# Questions for a minibinder on a rhodanese domain

The target is a rhodanese domain-containing protein from Hyphomicrobiales.

Target sequence: MAAGAMLGGAAQGARPAAAAPDTALPKSKQTVLGLYMTPRETAETMAKEGKKTLFVDVRTRGEMMFTGWAPAIDGHVPFVDVTEFWDWDDKEGRYRLEAHPTFSQDVGRLLAAKGLAKTDRVIVMCRSGDRSARAVDKLAEAGFTQVYSQHEGFEGDLAADGRRSVNGWKNAGLPWTFKPDKAKFYLGNR

Starting binder, the first template: QDEDSFDSWFNGQEMYEKLRAIVREAVDNGDPAGLRRLLDQFSGNPIFREMFAVALLDVFEDDEQ

In silico complex, binder last:
């Protein structure tokens, strides 16, 4: 077999098994800094080094209210949210989302309130890892040097049946709640 | 006051789960008329709008490859 001359011993160079590297994340979840955590690694980090780490949920306000959230976070800063007047996006078939205009500054405020700097560890979580990857890149552009995407998110990826039963914070059995917390939720301009 | 707000929000969570299931089924079955009927029926309710927006966001991945 040697794959016959298998390409001349090329079994080494062409091994698809090497195609399952640590970078198997979809491109939509990849970040410039390449720093990632799972839900369990995040929970362990916060339990052991929480004083030196900022953990931020960047989902919409509606998601925080209706799908639950992790008490382990230090705060909530939406990366995107519905527009003020609920504009409809005909191309996407849903309400239009817009970038939160002061996102990086608001995360910086959470850092300062916790006595941390942009050189300290920040972990960003969204629903399933796509928005947190974009949010992490935005923070890196703003000078944050240790920003991690929790790449499974709070709810995780869709399964074939349309349920989010594959991965994520909730499915990992980590603590979460529906009860709102004004001290952690983003309140905007009061 | 906070207890009233929490109870109202808690009831909304149960309603959201029902709405999410309805929205998911309508998308799976290709029933845009059903989604439009829901929107028309409740579009003046700001809590419904939030739930509907979250449900619509949930039925698709954030990015398409």
């Amino acid at each position: 077999m040697a794959a016959g001359a298998m390409l001349g011993g090329a079994a080494q160079g062409a091994r698809p098994a090497a195609a399952a590297p640590d970078t198997a994340l979809p491109k939509s979840k990849q970040t410039v800094l390449g720093l990632y955590m799972t839900p369990r690694e995040t929970a362990e980090t916060m339990a052991k080094e929480g004083k030196k780490t900022l953990f931020v949920d960047v989902r919409t306000r509606g998601e925080m209210m209706f799908t639950g959230w992790a008490p382990a976070i230090d705060g909530h800063v939406p990366f995107v949210d519905v527009t003020e007047f609920w504009d409809w996006d005909d191309k996407e078939g849903r309400y239009r989302l817009e970038a939160h205009p002061t996102f990086s500054q608001d995360v910086g405020r959470l850092l300062a309130a916790k006595g941390l700097a942009k050189t300290d560890r920040v972990i960003v979580m969204c629903r399933s890892g796509d928005r947190s990857a974009r949010a992490v890149d935005k923070l890196a552009e703003a000078g944050f040097t240790q920003v991690y995407s929790q790449h499974e998110g709070f709810e995780g990826d869709l399964a074939a049946d349309g349920r989010r039963s594959v991965n994520g914070w909730k499915n990992a059995g980590l603590p979460w709640t529906f009860k709102p917390d004004k001290a952690k939720f983003y309140l905007g301009n009061r | 006051q906070d207890e009233d707000s929490f109870d109202s929000w808690f009831n909304g969570q149960e309603m959201y789960e029902k709405l999410r299931a309805i929205v998911r089924e309508a998308v799976d079955n290709g029933d845009p008329a059903g989604l439009r009927r829901l929107l028309d029926q409740f579009s003046g309710n700001p809590i419904f709008r939030e739930m509907f927006a979250v449900a619509l966001l949930d039925v698709f991945e954030d990015d398409e490859q």

Every structure, contact and outcome here is predicted by a computer model; none has been measured in an assay.

## 1. R49→H and D62→E

Both residues sit on the binder's helix 3. R49 packs on the target's W86. D62 forms salt bridges with the target's R127 and R131, though it also lies against D130, another acid. What happens to binding in the R49→H, D62→E variant?

Result: It likely goes down, and by a lot. The model finds no dependable pose, so there are no new contacts to read. E62 keeps the negative charge but is longer, so perhaps size matters here; the pair cannot be separated. The template stays.

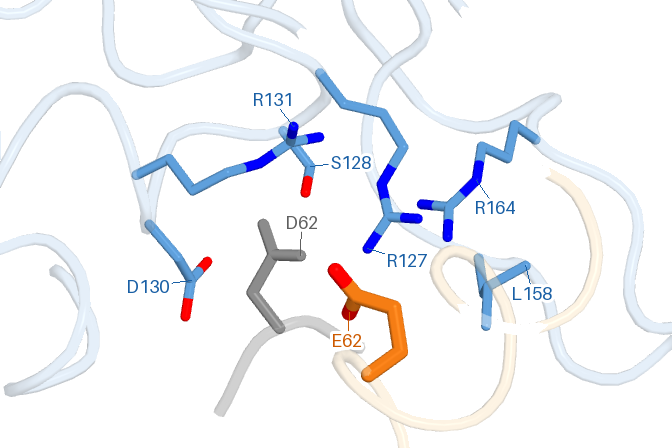
D62→E laid onto the template's pose: old side chain gray, new one orange, and target residues, including R127, R131 and R164, blue. Here and below, any dashes link polar atoms that lie close in one sampled model; the discussion ignores those that don't recur across predictions.

## 2. E17→V, F52→Y, L57→M and E61→Y

E17, on helix 1, has no steady contact. The rest are on helix 3: F52 packs on the target's Y95, L57 on E63 and R94, and E61 forms a salt bridge with R164 while packing on L158. Should I expect these four mutations to boost binding?

Result: No, expect a steep predicted decline. Again the binder has no trustworthy placement. Tyrosine at 61 has no negative charge to offer R164, which may contribute, but four changes arrive together. The template stays.

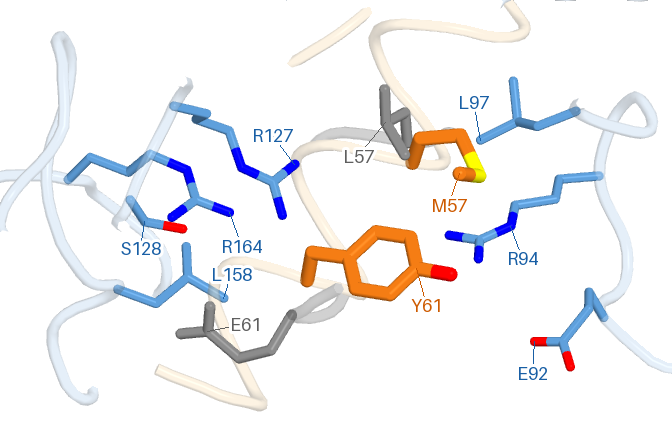
L57→M and E61→Y laid onto the template's pose, near the target's R94, R127, L158 and R164.

## 3. M51→A and L57→F

On helix 3, M51 packs on the target's F66. L57 packs on E63 and R94, and its backbone hydrogen-bonds to R127. Which direction does the affinity for the target move with M51→A and L57→F?

Result: Downward, the model predicts, though less drastically than in the first two trials. The pose is too uncertain to list contacts. Alanine is much smaller than methionine, so it probably offers F66 less to pack against; the larger F57 may also be at fault. The template stays.

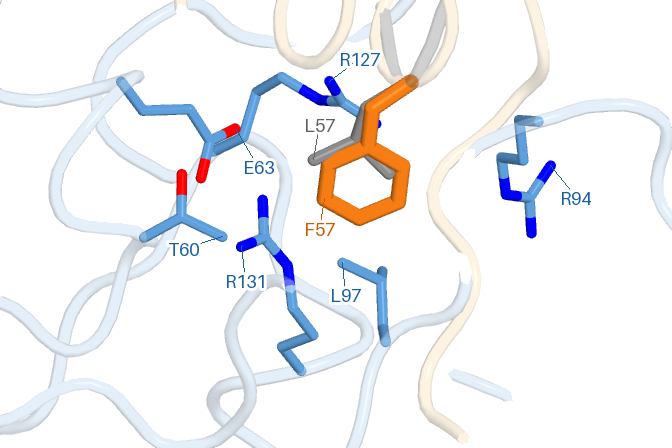
L57→F near the target's E63, R94, L97 and R127.

## 4. R49→M and D63→L

R49 returns, packing on the target's W86. D63, near the end of helix 3, only grazes the target's D130. Does R49→M with D63→L make the binder–target association less stable?

Result: Yes, the association is predicted to become much less stable, with no pose the model can stand behind. The old contacts don't explain so large a drop: D63 has little to lose, and moving an acid away from D130 might even have seemed helpful. The template stays.

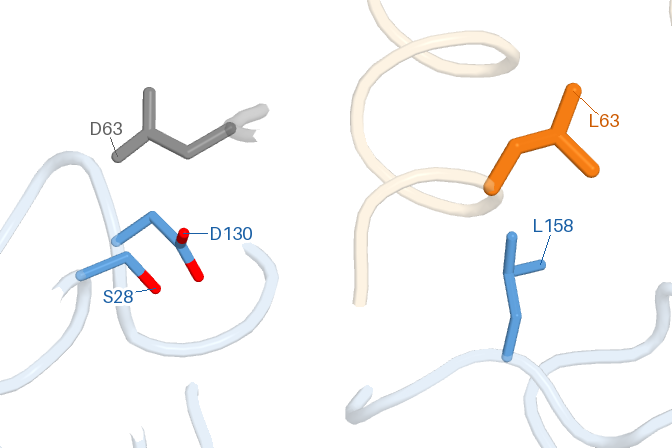
D63→L laid onto the template's pose, near the target's S28, D130 and L158.

## 5. V54→T and D58→Q

On helix 3, V54 packs on the target's G62 and E63. D58 has mixed company: a salt bridge with R164, but also the like charge of E155 close by. What happens to binding in the V54→T, D58→Q variant?

Result: It likely goes up, by a large margin. The binder shifts its pose. T54 keeps its packing on G62 and E63, while Q58 hydrogen-bonds to E63 and E155 and packs on E63 and R127. A likely reason is that neutral glutamine avoids the acid's repulsion from E155, though the two mutations are not tested apart. Both enter the template.

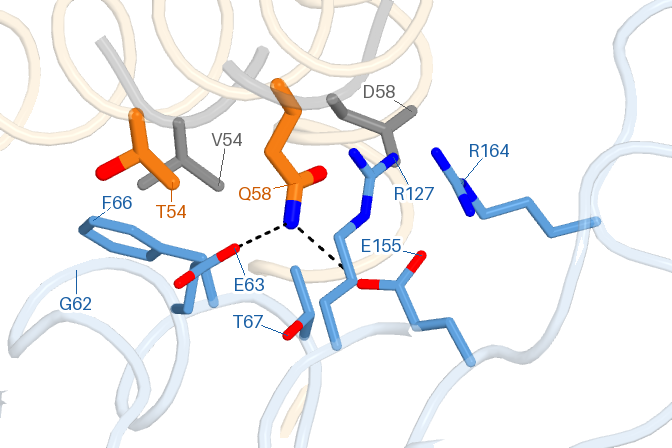
V54→T and D58→Q near the target's G62, E63, R127 and E155.

## 6. F10→L, E50→R, M51→R and F60→Y

F10, on helix 1, packs on the target's F178. On helix 3, E50 packs on F66 and hydrogen-bonds to W86 but lies near the acid D81; M51 packs on F66, and F60 on R94. Should I expect this set to boost binding?

Result: No, expect a large predicted decline, with the placement left unresolved. Arginine at 51 probably suits F66 poorly, since it puts a charge where a hydrophobic side chain had packed. The other three mutations may share the blame. The template stays.

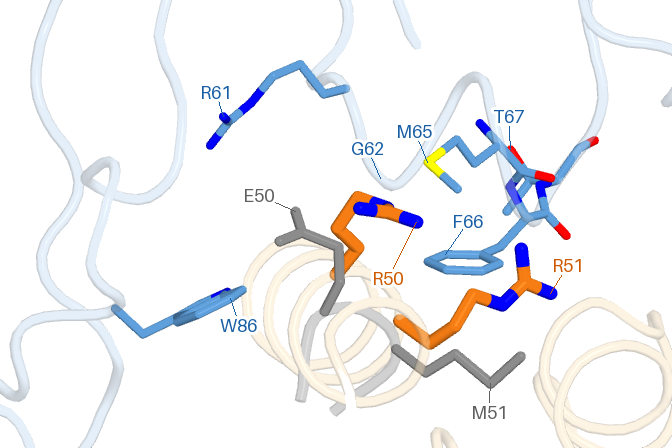
E50→R and M51→R laid onto the template's pose, near the target's F66 and W86.

## 7. Y16→S, L39→F, Q58→F and F60→K

Y16, on helix 1, packs on the target's F66 and T67. L39, on helix 2, packs on W88 and Y95. On helix 3, Q58 hydrogen-bonds to E63 and E155, and F60 packs on R94. Which direction does the affinity for the target move with these four?

Result: Downward, and far, by the model's estimate; no pose holds up well enough to interpret. Phenylalanine cannot replace the hydrogen bonds of Q58's side chain, a plausible part of the loss, but nothing isolates it. The template stays.

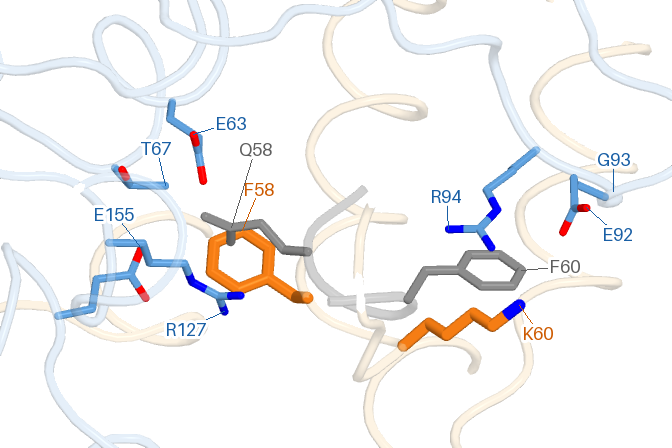
Q58→F and F60→K laid onto the template's pose, near the target's E63, R94, R127 and E155.

## 8. R20→K and E50→L

R20, on helix 1, lies near the target's R127, like charge beside like. E50, on helix 3, still touches F66 and W86 with the acid D81 nearby. Does R20→K with E50→L make the binder–target association less stable?

Result: No, the association is predicted to become more stable. K20 keeps the same uneasy neighbor, R127. L50 packs on G62, F66 and W86, and F52 gains W88, while A53 loses V82. Leucine probably suits this patch because it is hydrophobic and carries no charge to repel D81. Both mutations enter the template.

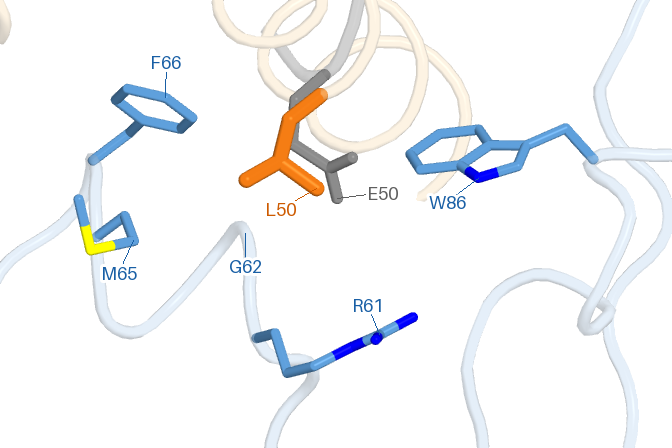
E50→L near the target's G62, F66 and W86.

## 9. F10→L, E61→Q, D62→A and Q65→R

F10 packs on the target's F178. At the end of helix 3, E61 forms salt bridges with R127 and R131, despite E63 nearby, and D62 forms them with R127 and R164. Q65, in the tail, hydrogen-bonds to S128, D130 and R164. What happens to binding in this variant?

Result: It likely goes down sharply, and the model cannot settle the complex. Two acids facing a cluster of target arginines are gone, so lost charge pairing is a reasonable suspect, though not a proven one. The template stays.

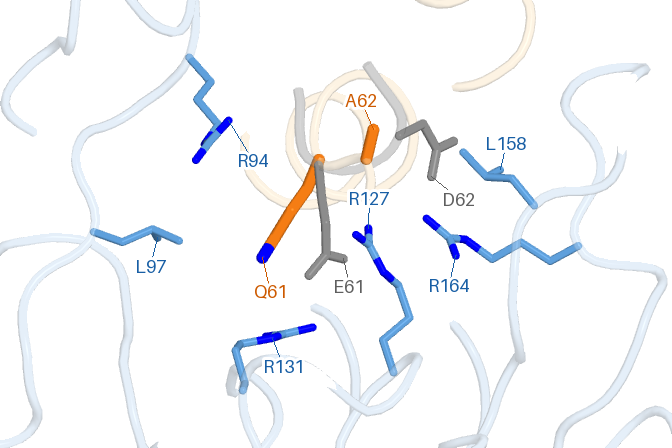
E61→Q and D62→A near the target's R127, R131, L158 and R164.

## 10. Q13→H and M51→I

Q13, on helix 1, packs on the target's F178. M51, on helix 3, packs on F66. Should I expect Q13→H and M51→I to boost binding?

Result: No, expect no real change in the prediction. H13 keeps F178 and adds a hydrogen bond to the backbone of F66; I51 still packs on F66. One hydrophobic side chain seems able to stand in for another at 51. The template stays.

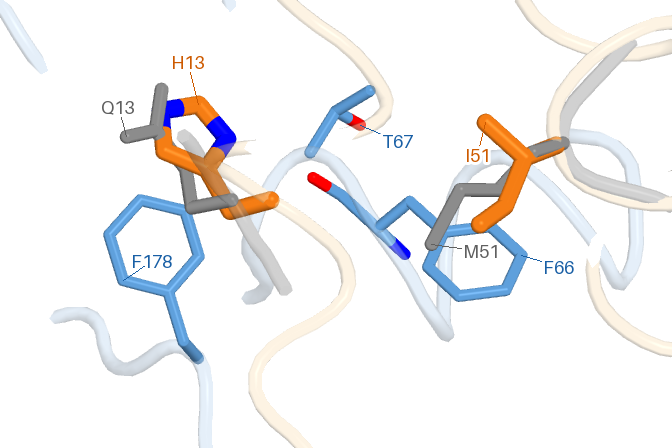
Q13→H and M51→I near the target's F66, T67 and F178.

## 11. Q13→H and L56→Q

Q13→H comes back with a new partner. L56, on helix 3, packs on the target's W88, R94 and Y95. Which direction does the affinity for the target move?

Result: Nowhere; it is predicted to stay about put. H13 makes the same contacts as before. Q56 keeps W88 and R94, and exchanges its packing on Y95 for hydrogen bonds to the backbones of G93 and Y95. The polar gain may roughly offset the hydrophobic loss. The template stays.

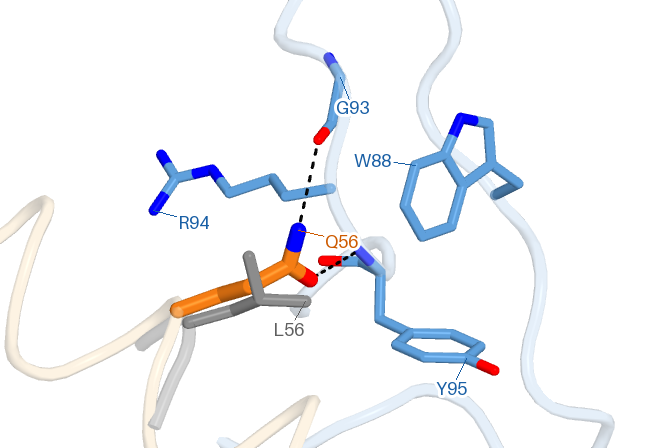
L56→Q near the target's W88, G93, R94 and Y95.

## 12. G12→Q, R24→K, P32→K and L39→M

G12 and R24, on helix 1, and P32, on helix 2, have no steady contacts. L39, also on helix 2, packs on the target's W88 and Y95. Do these four mutations make the binder–target association less stable?

Result: No, the association is predicted to become more stable. Q12 packs on F66 and hydrogen-bonds to the backbone of M65; K32 packs on K91 and E92; M39 keeps its contacts; K24 still has none. Nearby, L35 and R36 now pack on W88. Longer side chains at 12 and 32 probably help by reaching the target, but the credit stays shared. All four enter the template.

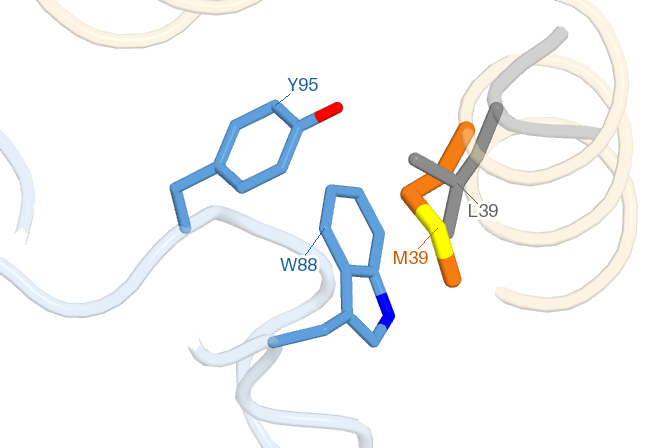
L39→M near the target's W88 and Y95.

## 13. L35→M and E61→D

L35, on helix 2, packs on the target's W88 and G93. E61, on helix 3, forms salt bridges with R127 and R131. What happens to binding in the L35→M, E61→D variant?

Result: It likely goes down, plainly but not drastically. D61 still forms salt bridges, now with R127 and R164. M35 has no steady contact, K32 loses K91 and E92, and R36 loses W88. The thinner helix 2 contact is the likelier reason, despite small gains by A53 and Q65. The template stays.

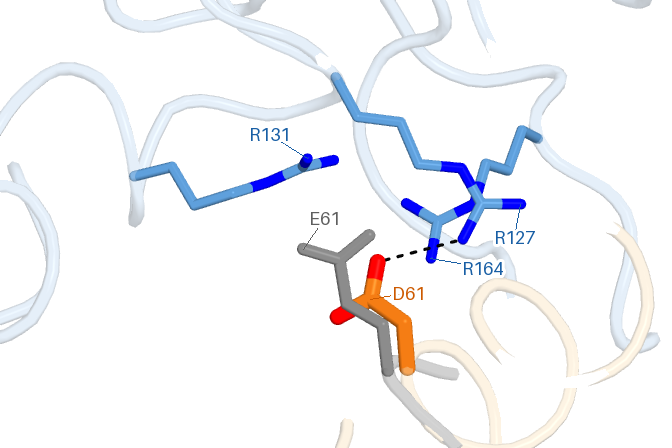
E61→D near the target's R127, R131 and R164.

## 14. F42→L and M51→I

F42, on helix 2, has no steady contact, and M51 packs on the target's F66. Should I expect F42→L and M51→I to boost binding?

Result: No, expect no real change in the prediction. L42 remains without contact and I51 stays on F66. Q58 gains a hydrogen bond to R127, while W9 loses K179 and I47 loses F66. Keeping a hydrophobic side chain at 51 probably preserves what matters there. The template stays.

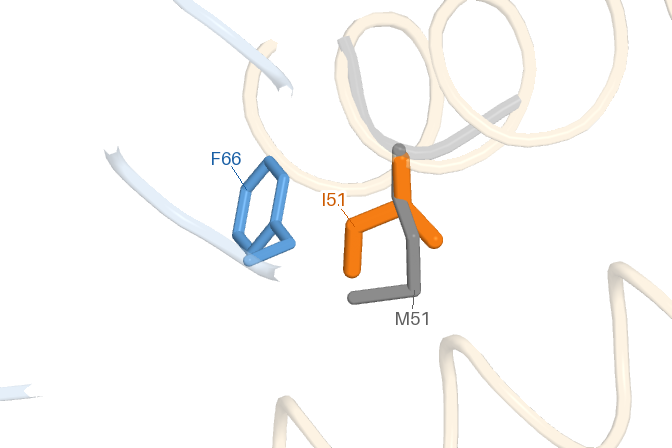
M51→I near the target's F66.

## 15. L56→Q and F60→A

L56 packs on the target's W88, R94 and Y95; F60, also on helix 3, packs on R94. Which direction does the affinity for the target move with L56→Q and F60→A?

Result: Nowhere; the prediction is about the same. Q56 again hydrogen-bonds to the backbones of G93 and Y95, while the small A60 scarcely meets R94. R49 gains Y95 and L35 loses G93. F60's packing may therefore count for little. The template stays.

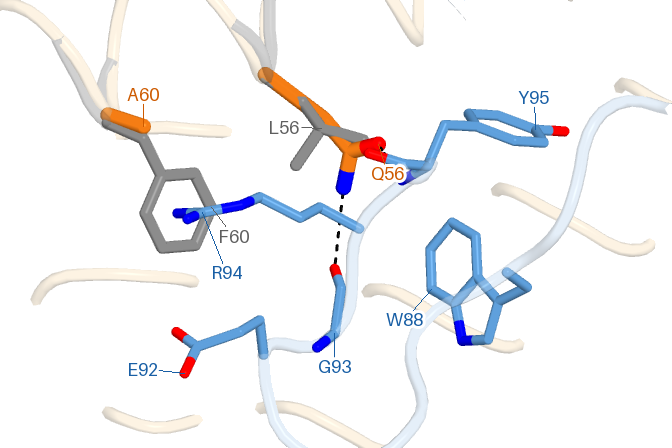
L56→Q and F60→A near the target's W88, G93, R94 and Y95.

The last template, carrying the mutations from trials 5, 8 and 12, is the best design overall, predicted to bind far better than the start.

Final binder: QDEDSFDSWFNQQEMYEKLKAIVKEAVDNGDKAGLRRLMDQFSGNPIFRLMFATALLQVFEDDEQ

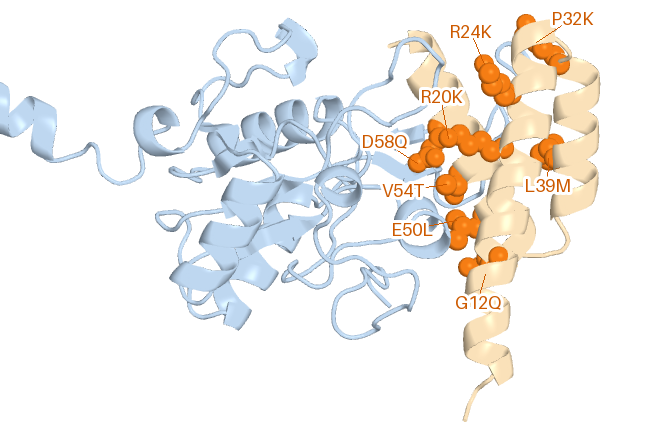
The whole final complex, target pale blue and binder pale orange, with side chains that differ from the start as orange spheres.

## What this target wants from a binder

Around the target's F66 and W86, the predictions favor uncharged, hydrophobic side chains at 50 and 51. Leucine at 50 arrives with a gain, and methionine and isoleucine look interchangeable at 51. Alanine or arginine at 51 appears only in losing sets.

At 58, they favor a neutral side chain that can hydrogen-bond, near the target's E63 and E155. Glutamine fits; aspartate brings like charge, and phenylalanine appears in a losing set.

At 61 and 62, they favor keeping acids opposite the target's R127, R131 and R164. Every variant that alters either position fares worse, though always alongside other changes.

On helix 2, they favor leucine at 35 against W88, with lysine at 32 and methionine at 39 as partners. Glutamine at 12 belongs to the same improving set, so its own share is unknown.

Some positions look forgiving: histidine at 13, glutamine at 56 and alanine at 60 all leave the prediction about level. Position 49 deserves caution, since both of its replacements sit in sharply losing pairs. Above all, the predictions advise against placing acids near D81 or E155, or charge against F66.